The target is a ThuA-like domain-containing protein from Puniceicoccales.

Target sequence: MNGNMSQNALIFYGGWSGHSPDVIARRFADSLTGNDYDVELCEGLDCLDEAERLAEFDLIIPCVTMAELSAERESALTQAIHNGTGLAGTHGAGDAFRGALNYCHMMGGQFVSHPHVGDYTVRVTQAEHALTADLPQQFNYNSEQYYLHVDPGNDVLLATDYHYEGKTINMPVAWTKNWGIGKVFYCALGHKPEEYDEHLHVWNFIVDGALWAARKPV

Starting minibinder sequence: SAERVREAIRENEEIHAALDRILDELYAIRRDLGGFNPHLSRALDTTQVTQYKVEVVIAALERLLAELEQ

Folding the sequences together gives this model.
Amino acid sequence: MNGNMSQNALIFYGGWSGHSPDVIARRFADSLTGNDYDVELCEGLDCLDEAERLAEFDLIIPCVTMAELSAERESALTQAIHNGTGLAGTHGAGDAFRGALNYCHMMGGQFVSHPHVGDYTVRVTQAEHALTADLPQQFNYNSEQYYLHVDPGNDVLLATDYHYEGKTINMPVAWTKNWGIGKVFYCALGHKPEEYDEHLHVWNFIVDGALWAARKPV
Amino acid sequence: SAERVREAIRENEEIHAALDRILDELYAIRRDLGGFNPHLSRALDTTQVTQYKVEVVIAALERLLAELEQ
């Protein structure tokens, strides 16, 4: 470190307990600490009340499902990303704040349903992207398969076939986008924490996505 | 009183556990069906939302208990 401050991240967690938000938040914190980040863990949403402070983080990670987000907290969060803070989320973060339309616009999608659980194939859709270069071109996954409504402007990195009523739908699984000058990364994989142990290449991809999204030193 | 708050917390914890069991059954039905069903989708989502609301009640009661024991 050439006299610069370490990069820093805020991870906040809460909402529905079914996605083990505290466990996922700690897993992110361990991985980011291993990448020389100073990590702040926040239980709940109170950290979103300090708008100027949010803009000082290089990366924010919501580990939240089904929580309520006030207009003031939504504004603080989306403004921080718009102004350069990175955003990364997995699975439940696509369902963090139902009805928070600016959050959903920023994240690039929203959860609708999980019609299938079981085996499915995930495909890399951009083989030359830095985030996917080390992934297999396709791999099997076993978990929930999210049906998402997604931003058509997303830069899709992973996708899967969703089969419904005789149709095959190309469903995005992971993507990047910008929100203002902030970078956003999302990956839908990871209903339970042990899935990341069973699919370490997925966890490594998610961590790489978070690091990619983080604001870089100037 | 603090004891009444503790009892309310225990009652909500029992509801939470029952919702876990209901979710297990709904997840098994989802595996059996193997695809989208709107009635199952509604039951699953509403049960998950209900469990979250029970968690909100527990958290609020835990804060109340902490105040009463200060």

All structures and effects on binding described here are computed with a model, not measured.

## Design 1: Arg31His

Variant Arg31His, modelled against the target, shows essentially no change in affinity. Arg31, in the binder's first helix, rests against target Val117, whereas histidine finds no lasting partner. Binder Arg30 also stops packing against target Glu144. Neither contact appears essential, and the parent is kept.

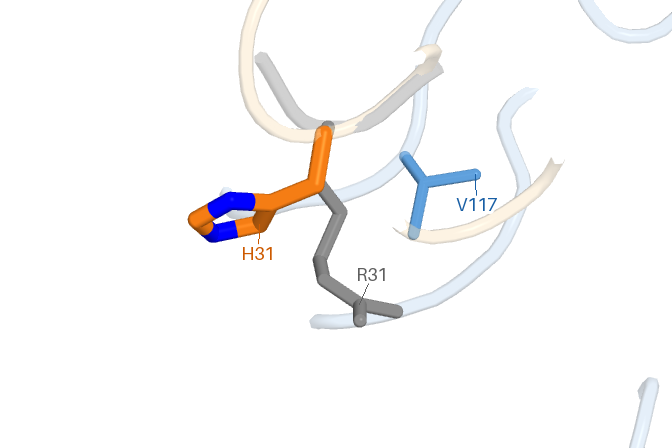
Arg31His near target Val117, with the old side chain in gray, the new one in orange and the target in blue. In every panel, a dashed line is a polar contact in that particular model; the text goes by what most predictions agree on, which may be fewer bonds.

## Design 2: Ser41Ala and Val49Phe

If we introduce Ser41Ala and Val49Phe into the second helix, we see looser predicted binding. Alanine gives up a faint contact with target Ser113, while phenylalanine settles against target Met66, which valine only grazes. Binder Gln48 gains a backbone hydrogen bond to target Trp16, and binder Lys53 a salt bridge to target Glu68, but binder Leu44 leaves target His114. That loss may outweigh the gains, although the effects of the two mutations cannot be separated. Neither is kept.

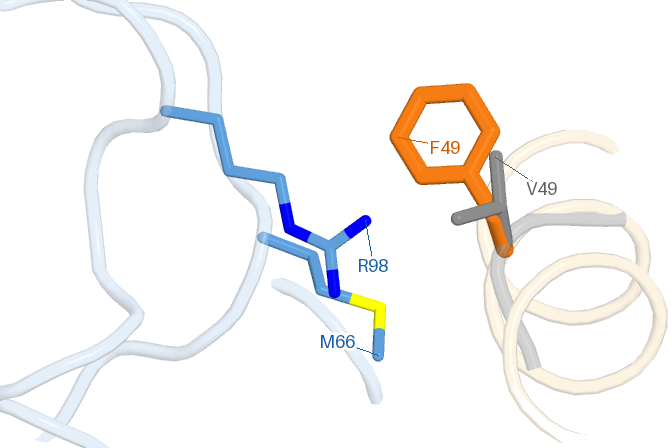
Val49Phe with target Met66 and Arg98.

## Design 3: Gly35Trp

Predicted affinity after Gly35Trp is about unchanged. In the loop between the binder's helices, tryptophan only brushes target Pro115, as glycine does. The large ring apparently finds no surface to bury itself against, and glycine stays.

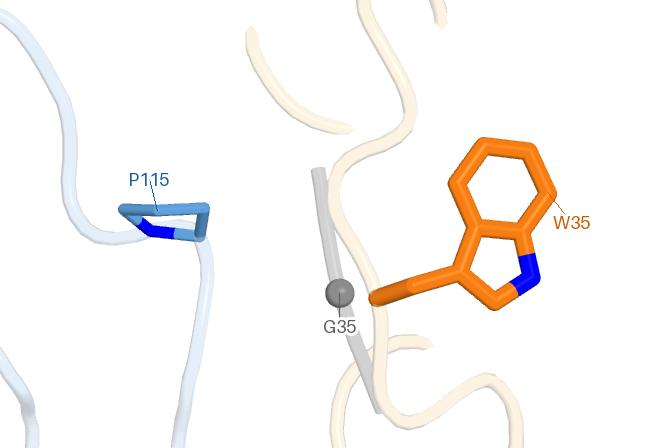
Gly35Trp beside target Pro115.

## Design 4: Gln51Leu

The model classifies Gln51Leu as affinity-reducing. Gln51, in the second helix, hydrogen-bonds to target Trp16, and leucine can offer only nonpolar packing in its place. Contacts also shift on the first helix, where Tyr27 engages target His114 and Glu144 at the expense of binder Arg30. The missing hydrogen bond to Trp16 is a plausible cause, and the mutation is dropped.

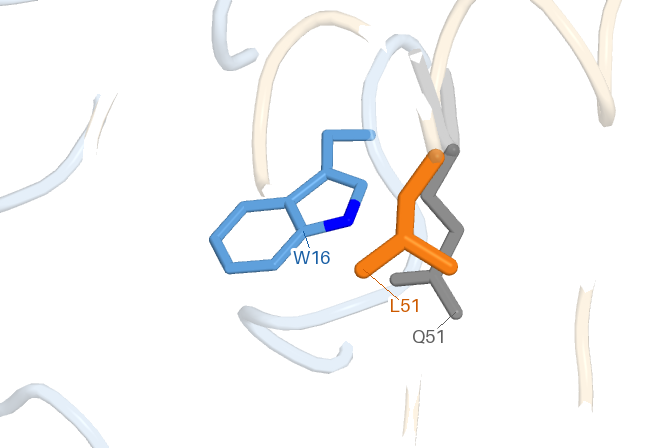
Gln51Leu with target Trp16.

## Design 5: Val49Asp and Glu55Tyr

The variant carrying Val49Asp and Glu55Tyr shows a large loss in predicted affinity, and the model cannot place it reliably on the target. In the parent's second helix, Val49 lies at the edge of target Met66 and Arg98, while Glu55 hydrogen-bonds to both the backbone and the side chain of target Ser17. A charge beside methionine, the loss of the serine bonds, or both could be responsible. The parent stands.

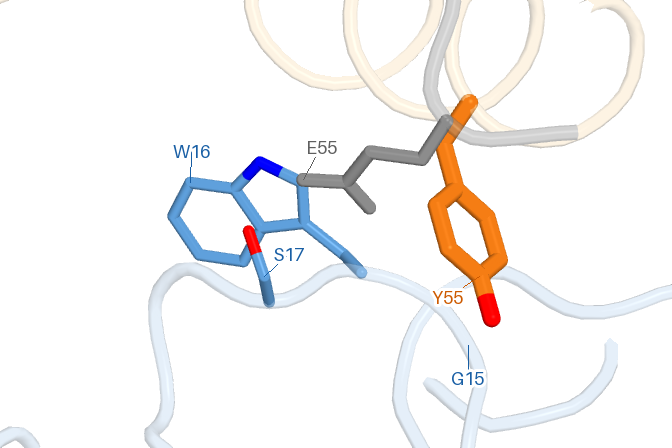
Glu55Tyr with target Gly15, Trp16 and Ser17.

## Design 6: Glu55Asn

If we introduce Glu55Asn alone, predicted binding is far looser, with no dependable bound arrangement. Asparagine is polar, but it is shorter than glutamate and uncharged, so it probably cannot reproduce the hold on target Ser17. Glu55 is retained.

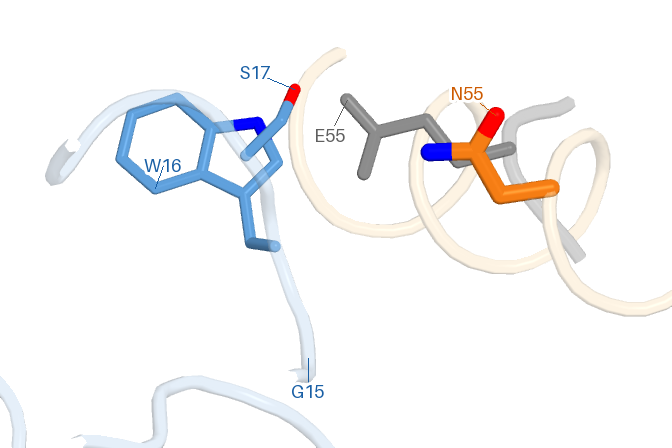
Glu55Asn with target Gly15, Trp16 and Ser17.

## Design 7: Tyr27Lys

Computed affinity after Tyr27Lys is sharply reduced, and the binder's placement becomes uncertain. Tyr27, in the first helix, makes only glancing contact with target Trp16 and Glu144, too little to explain so large an effect. Its ring may support the local shape in a way that a flexible, charged lysine cannot. Tyrosine stays.

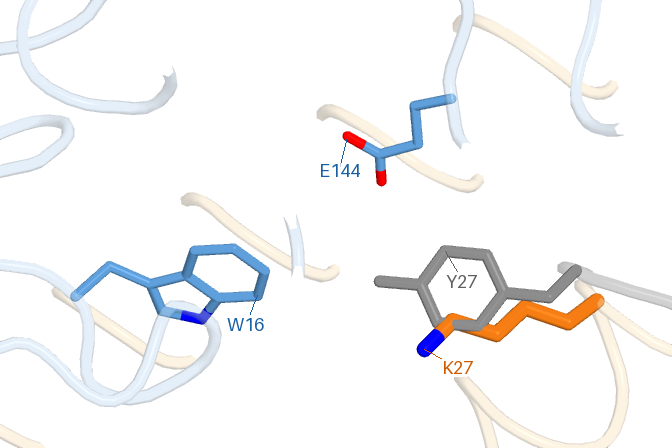
Tyr27Lys with target Trp16 and Glu144.

## Design 8: Tyr52Thr

Tyr52Thr is predicted to be strongly affinity-reducing. From the second helix, Tyr52 lies across target Gly15, Trp16, Met66 and Ala67, whereas the threonine variant yields no trustworthy complex. A small, branched side chain is probably unable to span these two target loops as the aromatic ring does. The mutation is discarded.

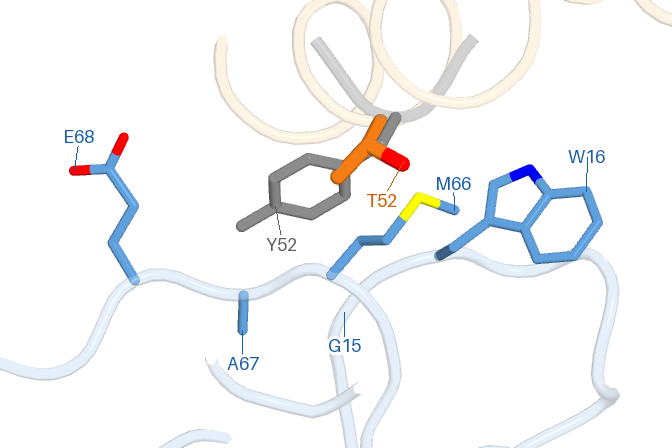
Tyr52Thr with target Gly15, Trp16, Met66, Ala67 and Glu68.

## Design 9: Arg30Ala

Variant Arg30Ala, modelled against the target, shows a gain in affinity. Arg30, in the first helix, hydrogen-bonds to target His114, forms a salt bridge with Glu144 and lies against Val117. Alanine keeps only the Val117 contact. Binder Tyr27, however, now packs against target Val117 and Glu144 and hydrogen-bonds to the latter, while binder Gln48 loses contact with target Met66. Removing the long arginine seems to let the more rigid tyrosine settle in, which may be worth more than the salt bridge. This design becomes the parent.

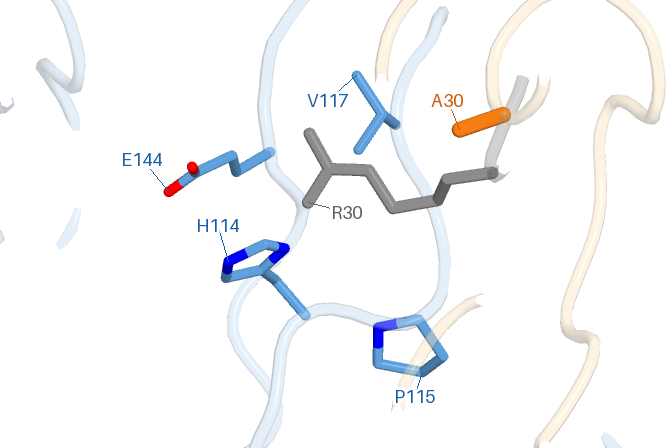
Arg30Ala with target His114, Pro115, Val117 and Glu144.

## Design 10: Ile15Val

If we introduce Ile15Val, predicted binding holds steady. Neither side chain at this first-helix position makes a persistent contact with the target, so trimming one carbon probably goes unfelt at the interface. The mutation is not carried forward.

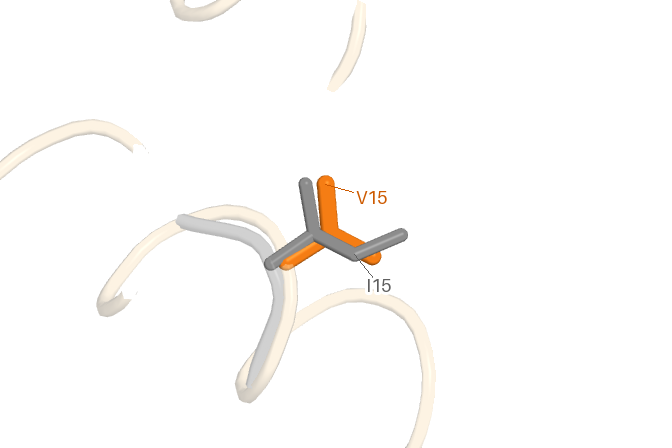
Ile15Val, with no target residue near enough to be drawn.

## Design 11: Gln48Glu

Expected affinity after Gln48Glu is essentially unchanged. At this second-helix position, both glutamine and glutamate lie against target Trp16 and hydrogen-bond to target His114. The new negative charge sits near target Glu144, where repulsion may cancel any benefit. Gln48 remains.

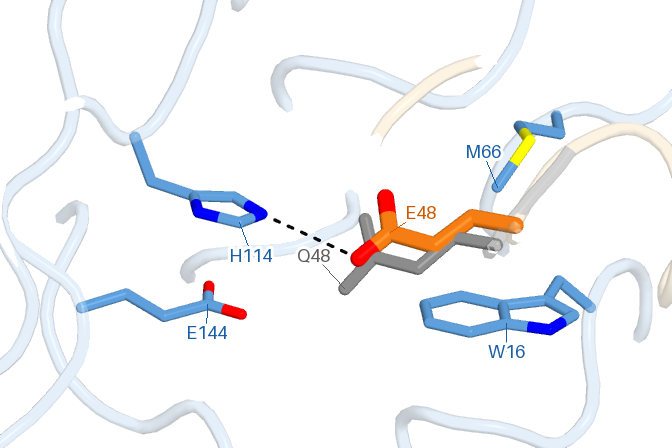
Gln48Glu with target Trp16, Met66, His114 and Glu144.

## Design 12: Leu40Ile

The model classifies Leu40Ile as affinity-enhancing. Leu40, early in the second helix, has no stable target contact, and isoleucine only skims target Pro115. The larger changes are nearby: binder Asn37 forms a backbone-to-backbone hydrogen bond with Pro115, and binder Ser41 bonds to the backbone of target His114. Branching closer to the main chain may seat this end of the helix better, even though binder Asp45 now approaches the like-charged target Asp95. Leu40Ile joins Arg30Ala in the parent.

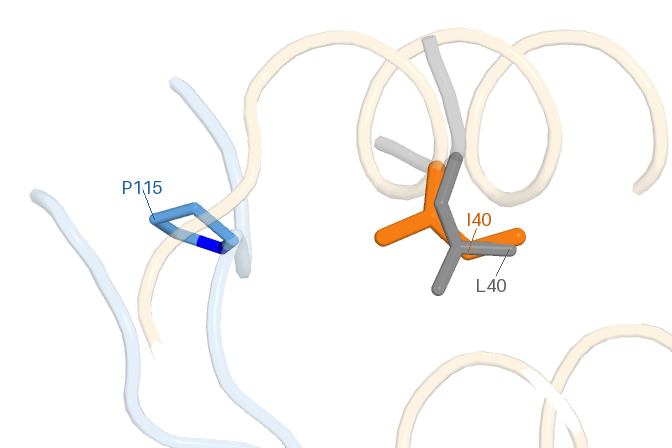
Leu40Ile beside target Pro115.

## Design 13: Phe36Leu and Asp45Thr

The variant combining Phe36Leu and Asp45Thr shows a loss in predicted affinity. In the binder's loop, Phe36 nestles among target Pro115, Tyr147, Tyr162 and Tyr164; leucine loses Tyr147 and picks up His116 and His163. In the second helix, Thr45 trades aspartate's salt bridge with target Arg98 for packing against target His114. The hydrogen bonds from binder Asn37 and Ser41 to the target backbone also disappear. Either mutation could account for the result, and both are dropped.

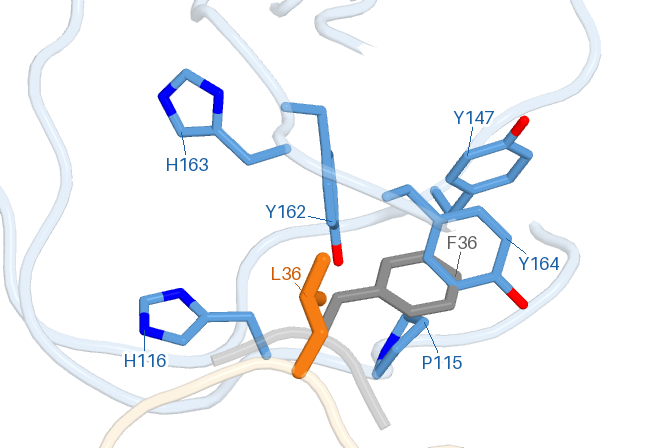
Phe36Leu with target Pro115, His116, Tyr147, Tyr162, His163 and Tyr164.

## Design 14: Pro38Met and Gln51Glu

If we introduce Pro38Met and Gln51Glu, we see tighter predicted binding. At the start of the second helix, Pro38 lightly touches target Tyr164, and methionine makes similarly faint contact with target Ser113 and Pro115. Glu51 preserves the hydrogen bond to target Trp16, and its carboxylate may be a stronger acceptor than the amide. Binder Asp45 is also no longer close to target Asp95, which may relieve repulsion. The gain cannot be assigned to either mutation alone, and both enter the parent.

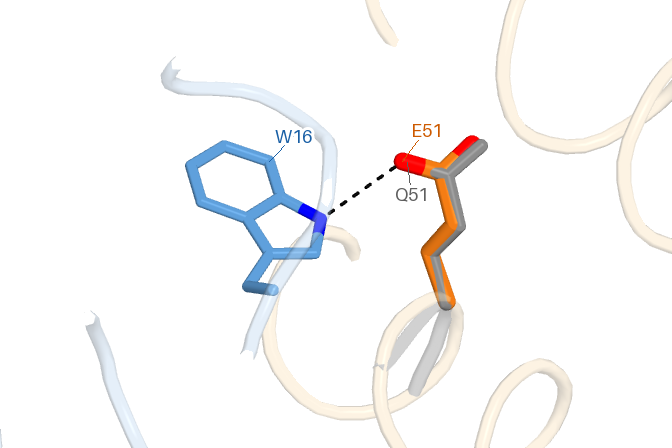
Gln51Glu with target Trp16.

## Design 15: Ala17Ser

Predicted affinity after Ala17Ser is about the same. Alanine at this first-helix position does not engage the target, and the added hydroxyl finds no steady partner there either. The parent is kept.

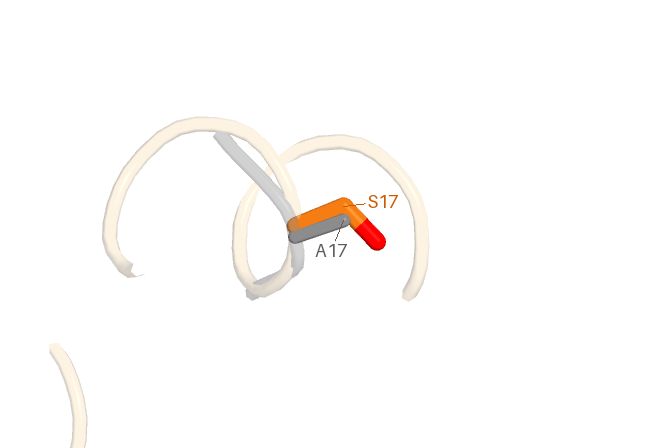
Ala17Ser, with no target residue close enough to show.

## Design 16: Tyr27Phe and Gly34Leu

Together, Tyr27Phe and Gly34Leu are computed to be strongly affinity-reducing, leaving the bound orientation unresolved. In the parent, Tyr27 packs against target Val117 and Glu144 and hydrogen-bonds to Glu144 and His191; phenylalanine lacks the hydroxyl for those bonds. Gly34, in the binder's loop, just reaches target His116, and leucine could crowd that spot or strain the turn. The two explanations cannot be told apart, and neither mutation is kept.

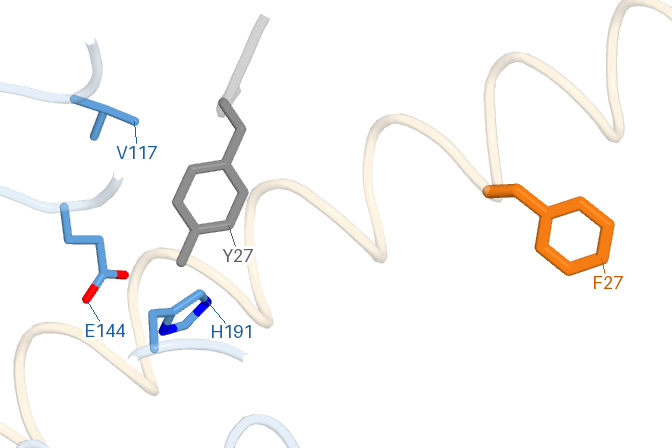
Tyr27Phe, laid onto the parent's pose, with target Val117, Glu144 and His191.

## Design 17: Glu55Tyr

Variant Glu55Tyr, now modelled as a single mutation, shows a large loss in affinity. Glutamate's hydrogen bonds and packing with target Ser17 vanish, and tyrosine manages only a marginal contact with target Gly15. Taken with Glu55Asn, this suggests that the site needs glutamate's reach and carboxylate. The parent is retained.

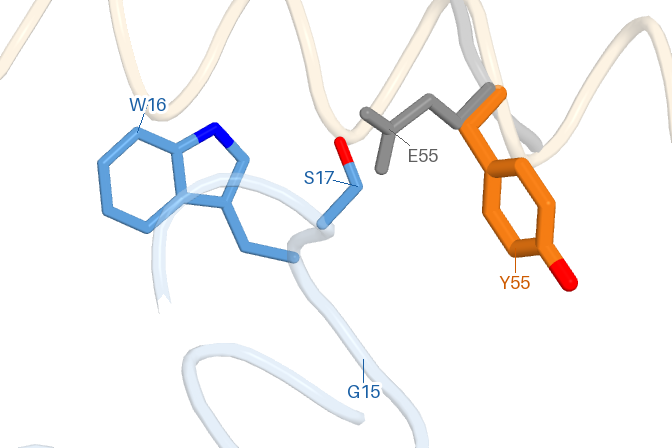
Glu55Tyr beside target Gly15, Trp16 and Ser17.

## What the target wants from a binder

The best design carries Arg30Ala, Pro38Met, Leu40Ile and Gln51Glu. It is predicted to bind far better than the starting design, and its interface is modelled with confidence.

Final sequence: SAERVREAIRENEEIHAALDRILDELYAIARDLGGFNMHISRALDTTQVTEYKVEVVIAALERLLAELEQ

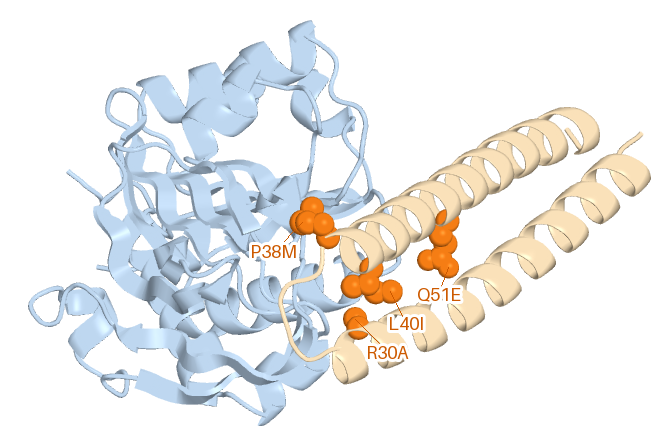
The final complex, with the target in pale blue, the binder in pale orange and the side chains that differ from the start as orange spheres.

The predictions favor a second helix that grips the target loops around Trp16 and Met66. This calls for glutamate at binder position 55 to bond to Ser17, a broad ring such as tyrosine at 52, and a hydrogen-bond acceptor, glutamate or glutamine, at 51. On the first helix, they favor tyrosine at 27, bonding to target Glu144 and His191, with a small residue such as alanine at 30 that appears to give it room.

Isoleucine is preferred to leucine at 40, apparently because it helps binder Asn37 and Ser41 bond to the target backbone at Pro115 and His114. Binder Phe36 among the target's tyrosines and Asp45 opposite target Arg98 are worth keeping, as is Met38, although the evidence for each comes only from paired mutations.

The predictions argue against asparagine or tyrosine at 55, threonine at 52, leucine at 51 and lysine at 27, and they show little response to the mutations tried at 15, 17, 31, 35 and 48. They also suggest judging each side chain by its effect on its neighbors, since even a salt bridge can be worth giving up.